Q: What chemical problem does this site pose?

A: The target, a cyanobacterial DUF3368 domain-containing protein, presents a strand edge between largely nonpolar helical surfaces, with charged residues around the rim. A binder has to cover the greasy side chains while satisfying the strand's backbone hydrogen bonds. Every structure here, and every gain, loss or tie, is a computed estimate rather than a measurement.

Q: The target sequence is: MIIVSDTSPINNLAAINHLHLLHQLYGTVLIPEAVYQELTDPNFPVAGATEVQTFDWIQTRAVSDRTLVEALSNELDIGEAEAIVLAVEIKAEVG

The starting minibinder, our current lead, is: SRERAYEILEEYRSRVSPKTYEDYKENIEEYARGIYPVGPEPRRPDFSADMPPEELARELEEAIKANQ

Predicted complex (target, then binder):
């Protein structure tokens, strides 16, 4: 089972040391590059930064359709826009 | 702002297949969760990105238990 995650589930679960629940329920967690950058920004240290860099079941993927990401990011933050598009791209890849 | 995201998707509709359009639409409906399954979700946890972390963990634990 594969999921794509935005920043908030990772940050919130890591803050209480429960991030492993995503692995237990879903197995593989993919995050878009924008989410990785947000979690690992050294100017704004947050929970989850170490985990996304070290857990082999959390993997970072690039989004191909930058045009749709840019359009959606006018209404959503960039991490949300990338997550929506990435999930569709991965679904087309595996299905 | 979900309504505005649907408007953007409608403008993009002609550039994608009907199946791909529905997949995007479905993901916009899942916006509040912050998690986008790429396949059949086991027992679907009832959570949102705004949920307190302890409640989010509880919902995930319940979903894990229900799938045993």
């Amino acid at each position: 089972m594969i999921i794509v995650s935005d920043t908030s589930p990772i940050n919130n679960l890591a803050a209480i040391n429960h991030l492993h629940l995503l692995h237990q329920l879903y197995g593989t967690v993919l995050i878009p590059e924008a989410v990785y950058q947000e979690l690992t920004d050294p100017n704004f240290p947050v929970a989850g930064a170490t985990e996304v860099q070290t857990f082999d079941w959390i993997q970072t993927r690039a989004v191909s359709d930058r045009t749709l990401v840019e359009a959606l990011s006018n209404e959503l933050d960039i991490g949300e826009a990338e997550a929506i598009v990435l999930a569709v791209e991965i679904k087309a890849e595996v299905g | 702002s979900r309504e505005r995201a649907y408007e953007i998707l409608e403008e993009y509709r002609s550039r994608v297949s009907p199946k791909t359009y529905e997949d995007y639409k479905e993901n916009i409906e899942e916006y509040a969760r912050g998690i986008y399954p790429v396949g059949p979700e086991p027992r679907r946890p009832d959570f949102s990105a705004d949920m307190p972390p302890e409640e989010l963990a509880r919902e995930l634990e319940e979903a894990i238990k229900a799938n045993q």

Every swap is in the binder. Is the first round, Tyr12→His, Tyr36→Lys and Pro37→Glu, likely to gain or lose affinity?

A: Likely to lose it, and the variant cannot be placed reliably. In the lead, Tyr12 hydrogen-bonds to target Asp65, and Pro37 only grazes the target strand. Tyr36, on the binder's strand, pairs its backbone with target Val4 and rests against target Ala83, Ile84 and Ala87. A charge may suit that nonpolar patch poorly, though the swaps aren't separated.

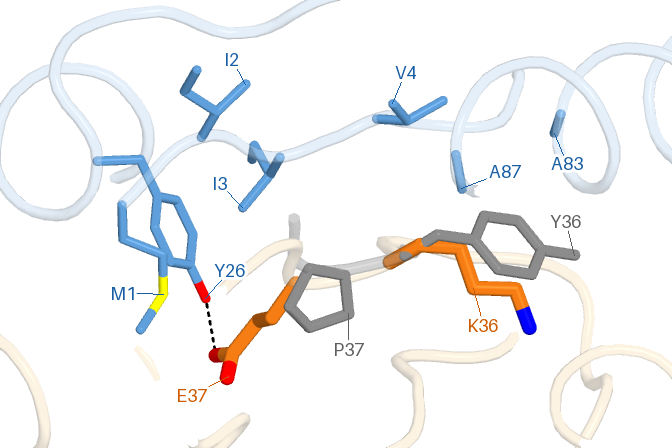
Tyr36→Lys and Pro37→Glu near target Ile3, Val4, Tyr26 and Ala83, with old side chains gray, new ones orange and target residues blue. Each close-up shows one of several predicted models, with close polar atoms joined by dashes; a bond that most other predictions lack is treated as absent in the text.

Q: Is binding impaired by Glu29→Asn and Tyr36→Pro?

A: Yes, severely, in the prediction, and the pose is uncertain. Glu29, in the second helix, has no lasting target contact. Proline lacks a backbone NH, so it probably disrupts position 36's pairing with target Val4.

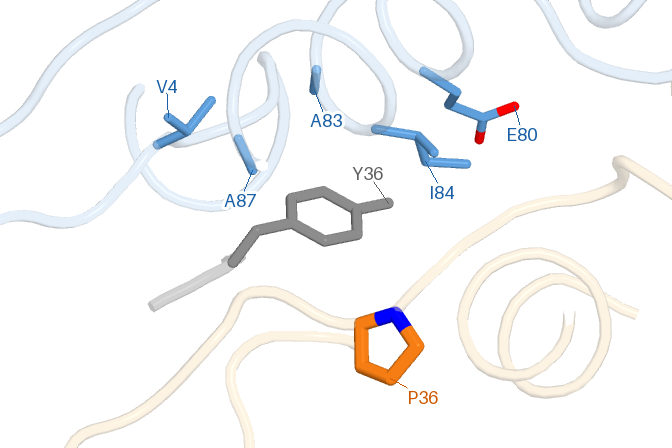
Tyr36→Pro, overlaid on the lead's pose, beside target Val4, Ala83, Ile84 and Ala87.

Q: Do Ser1→Asp, Pro45→Glu and Ile64→Leu damage binding?

A: They do; predicted binding suffers, with no dependable placement. Ser1 brushes target Glu75, Pro45 brushes target Leu25 and Tyr26, and Ile64, in the third helix, meets target Leu21, Gln24 and Leu25. Charge repulsion, a looser loop or altered packing could each contribute.

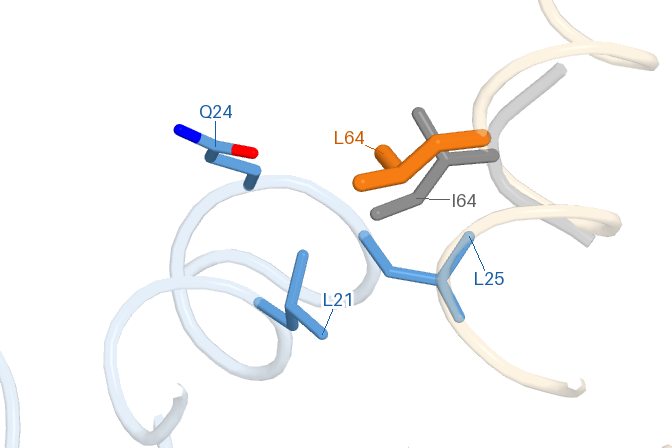
Ile64→Leu beside target Leu21, Gln24 and Leu25.

Q: Do Arg4→Lys and Gly34→Ser gain or lose affinity?

A: They likely lose it, and the binding mode is unresolved. Arg4, in the first helix, forms a salt bridge with target Glu75, which lysine could in principle keep. Gly34, just before the strand, makes a backbone hydrogen bond with target Asp6, where a side chain may not fit easily.

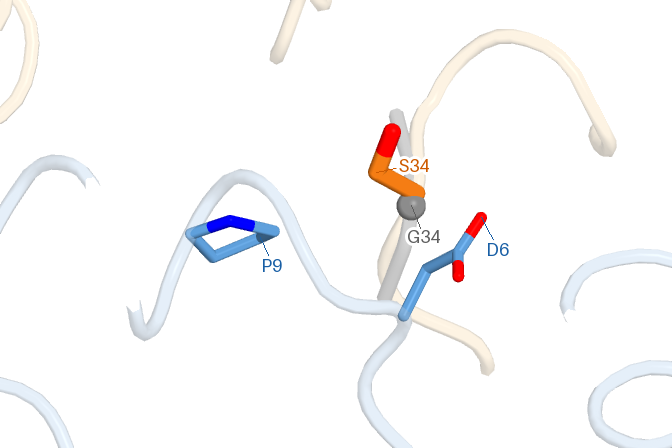
Gly34→Ser beside target Asp6 and Pro9.

Q: Is binding impaired by Tyr36→Lys with Val38→Gly?

A: Yes, the predicted loss is large, and no trustworthy pose emerges. Val38 pairs its backbone with target Ile2 and touches target Ile90 and Lys91. Glycine removes that side chain and adds flexibility, probably compounding the loss of the ring at 36.

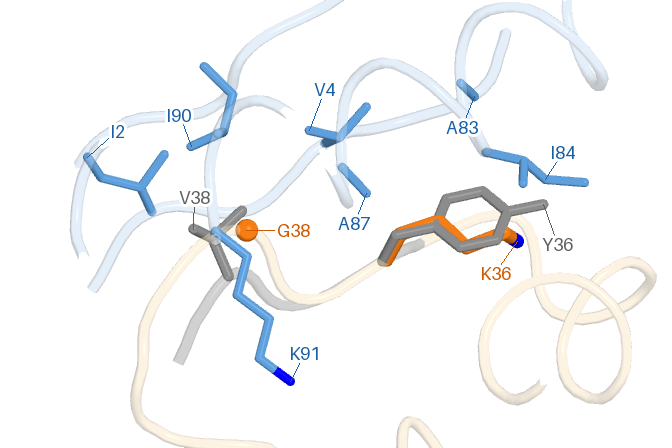
Val38→Gly and Tyr36→Lys near target Ile2, Val4, Ile84 and Ile90.

Q: Do Asn27→Ile, Tyr36→Lys and Pro37→Glu damage binding?

A: They do; modelled binding suffers badly, and placement is again doubtful. Asn27, in the second helix, hydrogen-bonds to the backbone of target Ile84, which an isoleucine side chain cannot do. Lys36 also recurs, making it a suspect, though it is never tested alone.

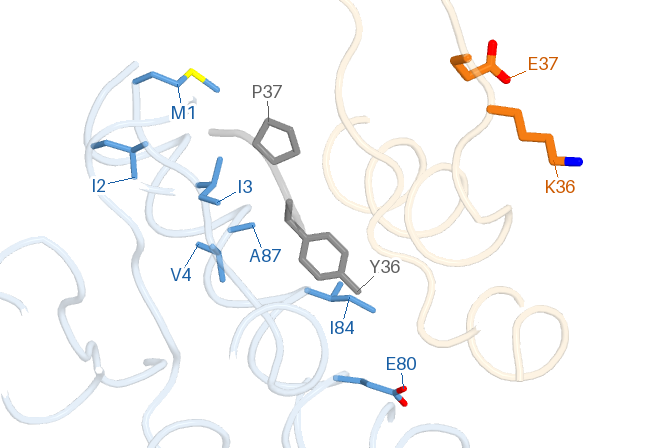
Tyr36→Lys and Pro37→Glu, overlaid on the lead's pose, near target Ile3, Val4, Ile84 and Ala87.

Q: Which way does affinity move with Ala5→Phe, Tyr24→Lys and Ile35→Val?

A: Likely far down, without a reliable pose. Tyr24 covers target Leu68, Val85 and Val88, an unpromising setting for a charge. Ile35 meets target Ile3, Pro9 and Tyr26, and valine would fill less space there. Ala5 only skims target Leu72 and Glu75, but phenylalanine might crowd them.

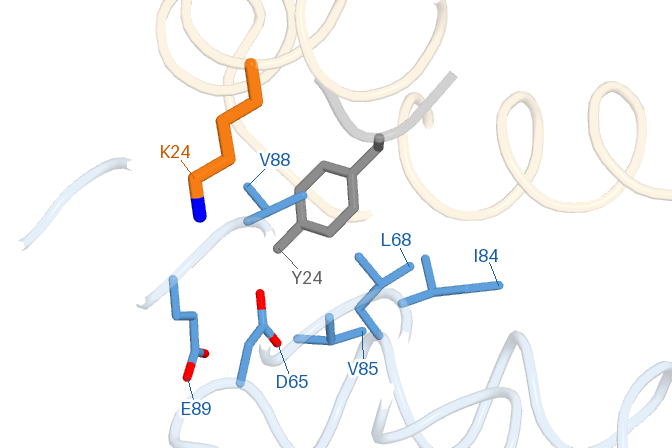
Tyr24→Lys, overlaid on the lead's pose, near target Leu68, Val85 and Val88.

Q: Is binding impaired by Tyr12→His and Tyr36→Phe?

A: Not at all; it's predicted to be enhanced, and this becomes the current lead. His12 gives up the hydrogen bond to target Asp65 but lies against target Leu68 and Ala71, while binder Arg15 gains a salt bridge to Asp65. Phe36 keeps the strand pairing and adds side-chain contact with target Val4. Shedding a hydroxyl may suit this greasy patch, though either swap could be responsible.

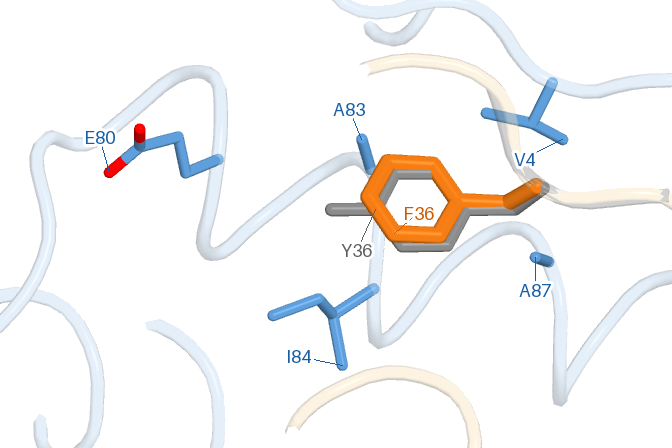
Tyr36→Phe beside target Val4, Ala83, Ile84 and Ala87.

Q: Do Ser14→Gly and Glu41→Leu damage binding?

A: They do; predicted binding suffers. Leu41, in the loop after the strand, still touches target Met1 and Tyr26 but loses glutamate's hydrogen bond to Tyr26. Position 14 has no regular target contact either way, although glycine could destabilize the first helix.

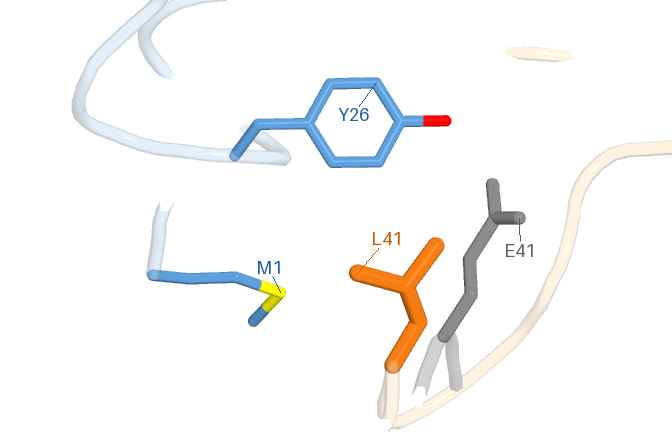
Glu41→Leu beside target Met1 and Tyr26.

Q: Are Pro37→Glu and Leu56→Met likely to gain or lose affinity?

A: Likely to lose a great deal. Yet Glu37 gains a hydrogen bond to target Tyr26, and Met56, in the third helix, reaches target Pro9 as well as Leu13. Binder Ile35 loses touch with target Tyr26, and binder Glu41 with target Met1, but the contacts don't explain so large a drop.

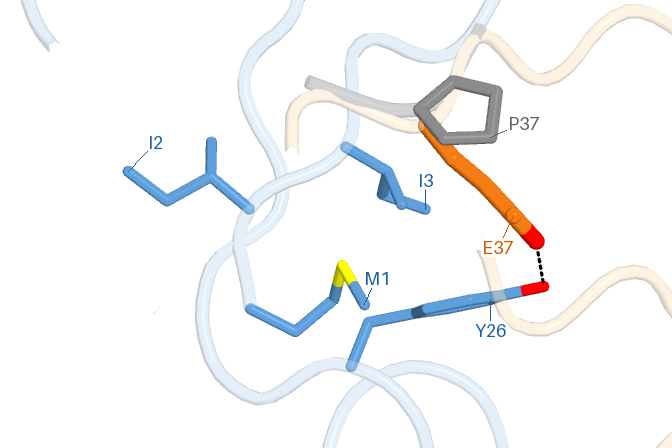
Pro37→Glu beside target Met1, Ile2, Ile3 and Tyr26.

Q: Is binding impaired by Ala5→Arg and Leu60→Asp?

A: Yes, heavily, by the prediction, and the pose becomes uncertain. Leu60 sits among target Leu13, Leu21 and Leu22, where burying a carboxylate should be costly. Arginine also adds bulk where Ala5 skims target Leu72, Glu75 and Leu76.

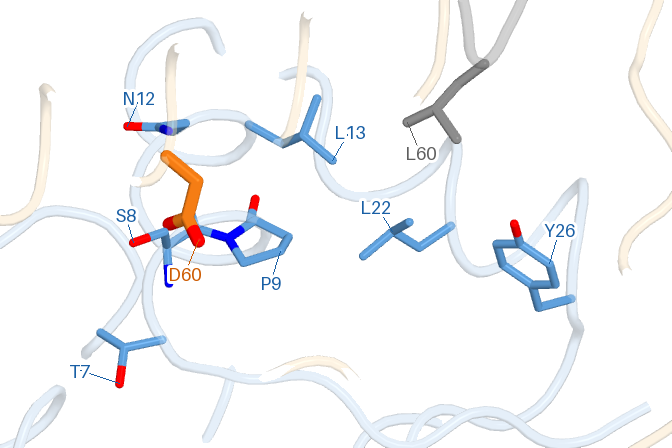
Leu60→Asp, overlaid on the lead's pose, near target Pro9, Leu13 and Leu22.

Q: Do Glu7→Gln, Phe36→Leu and Phe47→Ile damage binding?

A: They don't; modelled binding is stable, and the lead stays. Leu36 keeps the backbone bond to target Val4 and covers target Ala83, Ile84 and Ala87, suggesting that this position needs nonpolar bulk more than a ring. Positions 7 and 47 make little or no contact before or after.

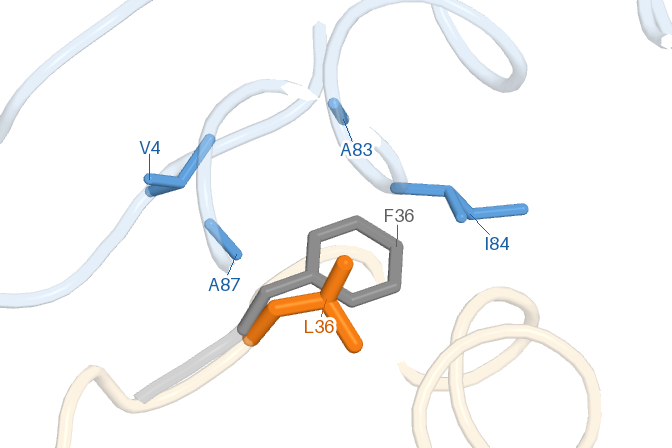
Phe36→Leu beside target Val4, Ala83, Ile84 and Ala87.

Q: Do Tyr6→Leu, Pro37→Glu and Glu41→Leu gain or lose affinity?

A: They likely gain it, and all three enter the current lead. Glu37 takes over the hydrogen bond to target Tyr26 and touches target Met1 and Ile3, while Leu41 settles against target Leu25 and Tyr26. Each appeared without the other in losing variants, so perhaps Tyr26 is best served by a single acidic partner. Other swaps cloud those comparisons, and Leu6, though not contacting the target, may contribute.

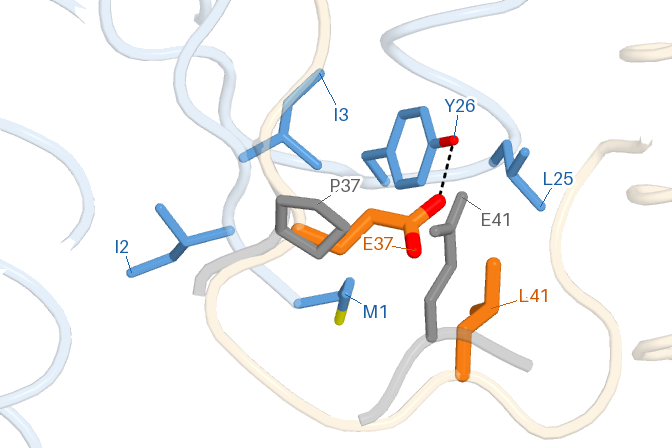
Pro37→Glu and Glu41→Leu near target Met1, Ile3, Leu25 and Tyr26.

Q: Is binding impaired by Asn27→Ile and Phe36→Pro?

A: Yes, sharply, according to the prediction. Pro36 loses the backbone bond to target Val4 and most of the nonpolar contact, consistent with the earlier proline variant. Ile27 touches target Ile84, Ala87 and Val88 but forfeits the hydrogen bond to Ile84's backbone.

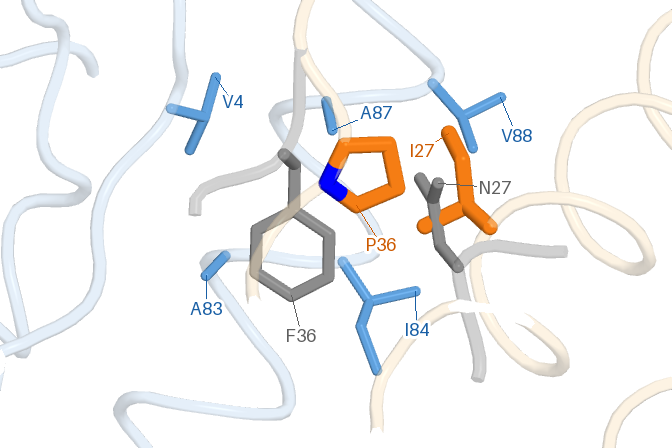
Phe36→Pro and Asn27→Ile near target Val4, Ile84, Ala87 and Val88.

Q: Do Val16→Tyr and Leu56→Met damage binding?

A: They don't; predicted binding improves greatly, giving a new current lead. Val16, in the loop between the first two helices, has no lasting contact, whereas Tyr16 hydrogen-bonds to target Asp65 and leans on target Leu68, much as Tyr12 does in the starting design. Met56 shifts contact from target Leu13 to Pro9. Since Met56 also appears in a losing variant, Tyr16 is the likelier cause, though it isn't isolated.

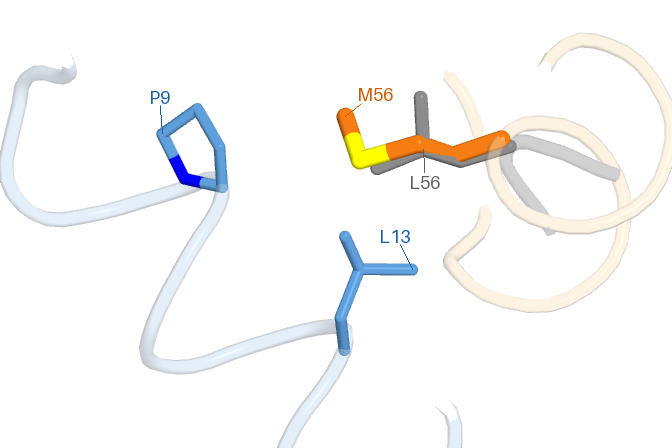
Leu56→Met beside target Pro9 and Leu13.

Q: Are Thr20→Asp and Asp46→Asn likely to gain or lose affinity?

A: Likely neither; affinity probably holds, and the lead is unchanged. Asp20, in the second helix, touches target Val88 more than threonine does, but an acid presumably gains little from a valine. Loop position 46 has no regular contact in either form.

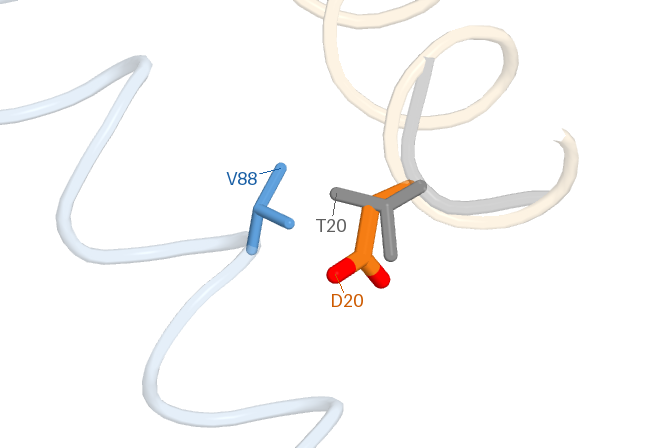
Thr20→Asp beside target Val88.

Q: Is binding impaired by Tyr16→His and Leu41→Lys?

A: Yes, the computed loss is large. The shorter His16 scarcely reaches target Asp65 and Leu68, and Lys41 lets go of target Leu25 and Tyr26. Binder Glu37 and Pro45 also lose packing against that tyrosine. Two regions weaken together, so the blame can't be divided.

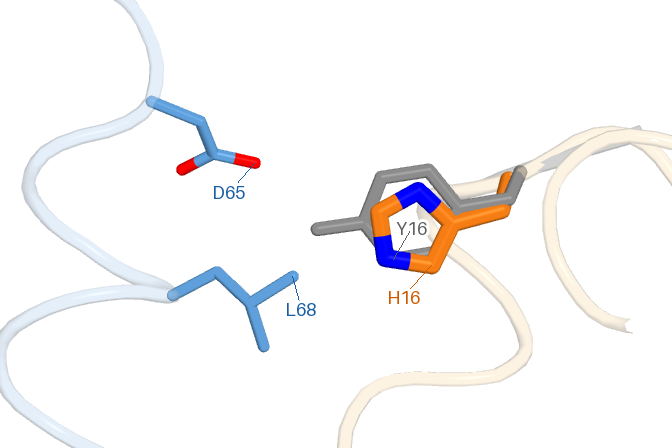
Tyr16→His beside target Asp65 and Leu68.

Q: Which design is best overall?

A: The lead from round 15, predicted to bind far better than the start, with a confidently modelled interface. It carries Tyr6→Leu, Tyr12→His, Val16→Tyr, Tyr36→Phe, Pro37→Glu, Glu41→Leu and Leu56→Met.

Its sequence is: SRERALEILEEHRSRYSPKTYEDYKENIEEYARGIFEVGPLPRRPDFSADMPPEEMARELEEAIKANQ

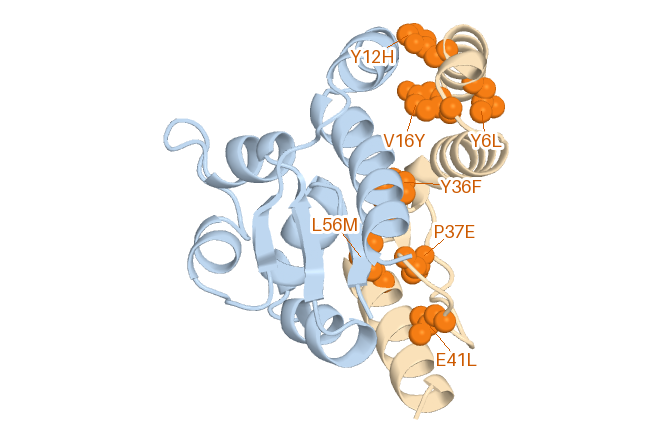
The final complex, with the target pale blue, the binder pale orange and side chains that differ from the start as orange spheres.

Q: What does this target want from a binder?

A: The predictions favor a strand paired with the target's own, with helices covering the nonpolar surfaces on either side. Binder Gly34, Phe36 and Val38 bond to the backbone of target Asp6, Val4 and Ile2. Position 36 is the best explored and suits a hydrophobic side chain, Phe or Leu, over target Ala83 and Ile84.

They also favor binder Tyr16 reaching target Asp65 and Leu68, and binder Glu37 combined with Leu41 around target Tyr26. The best model keeps nonpolar bulk at binder positions 24, 35, 38, 60 and 64, binder Asn27's hydrogen bond, and salt bridges from binder Arg4, Arg15 and Asp23 to target Glu75, Asp65 and Lys91.

They disfavor proline at binder position 36, lysine at 24, 36 or 41, aspartate at 60, and replacing Gly34 or trimming Val38. Because every round combines swaps, these preferences remain inferences.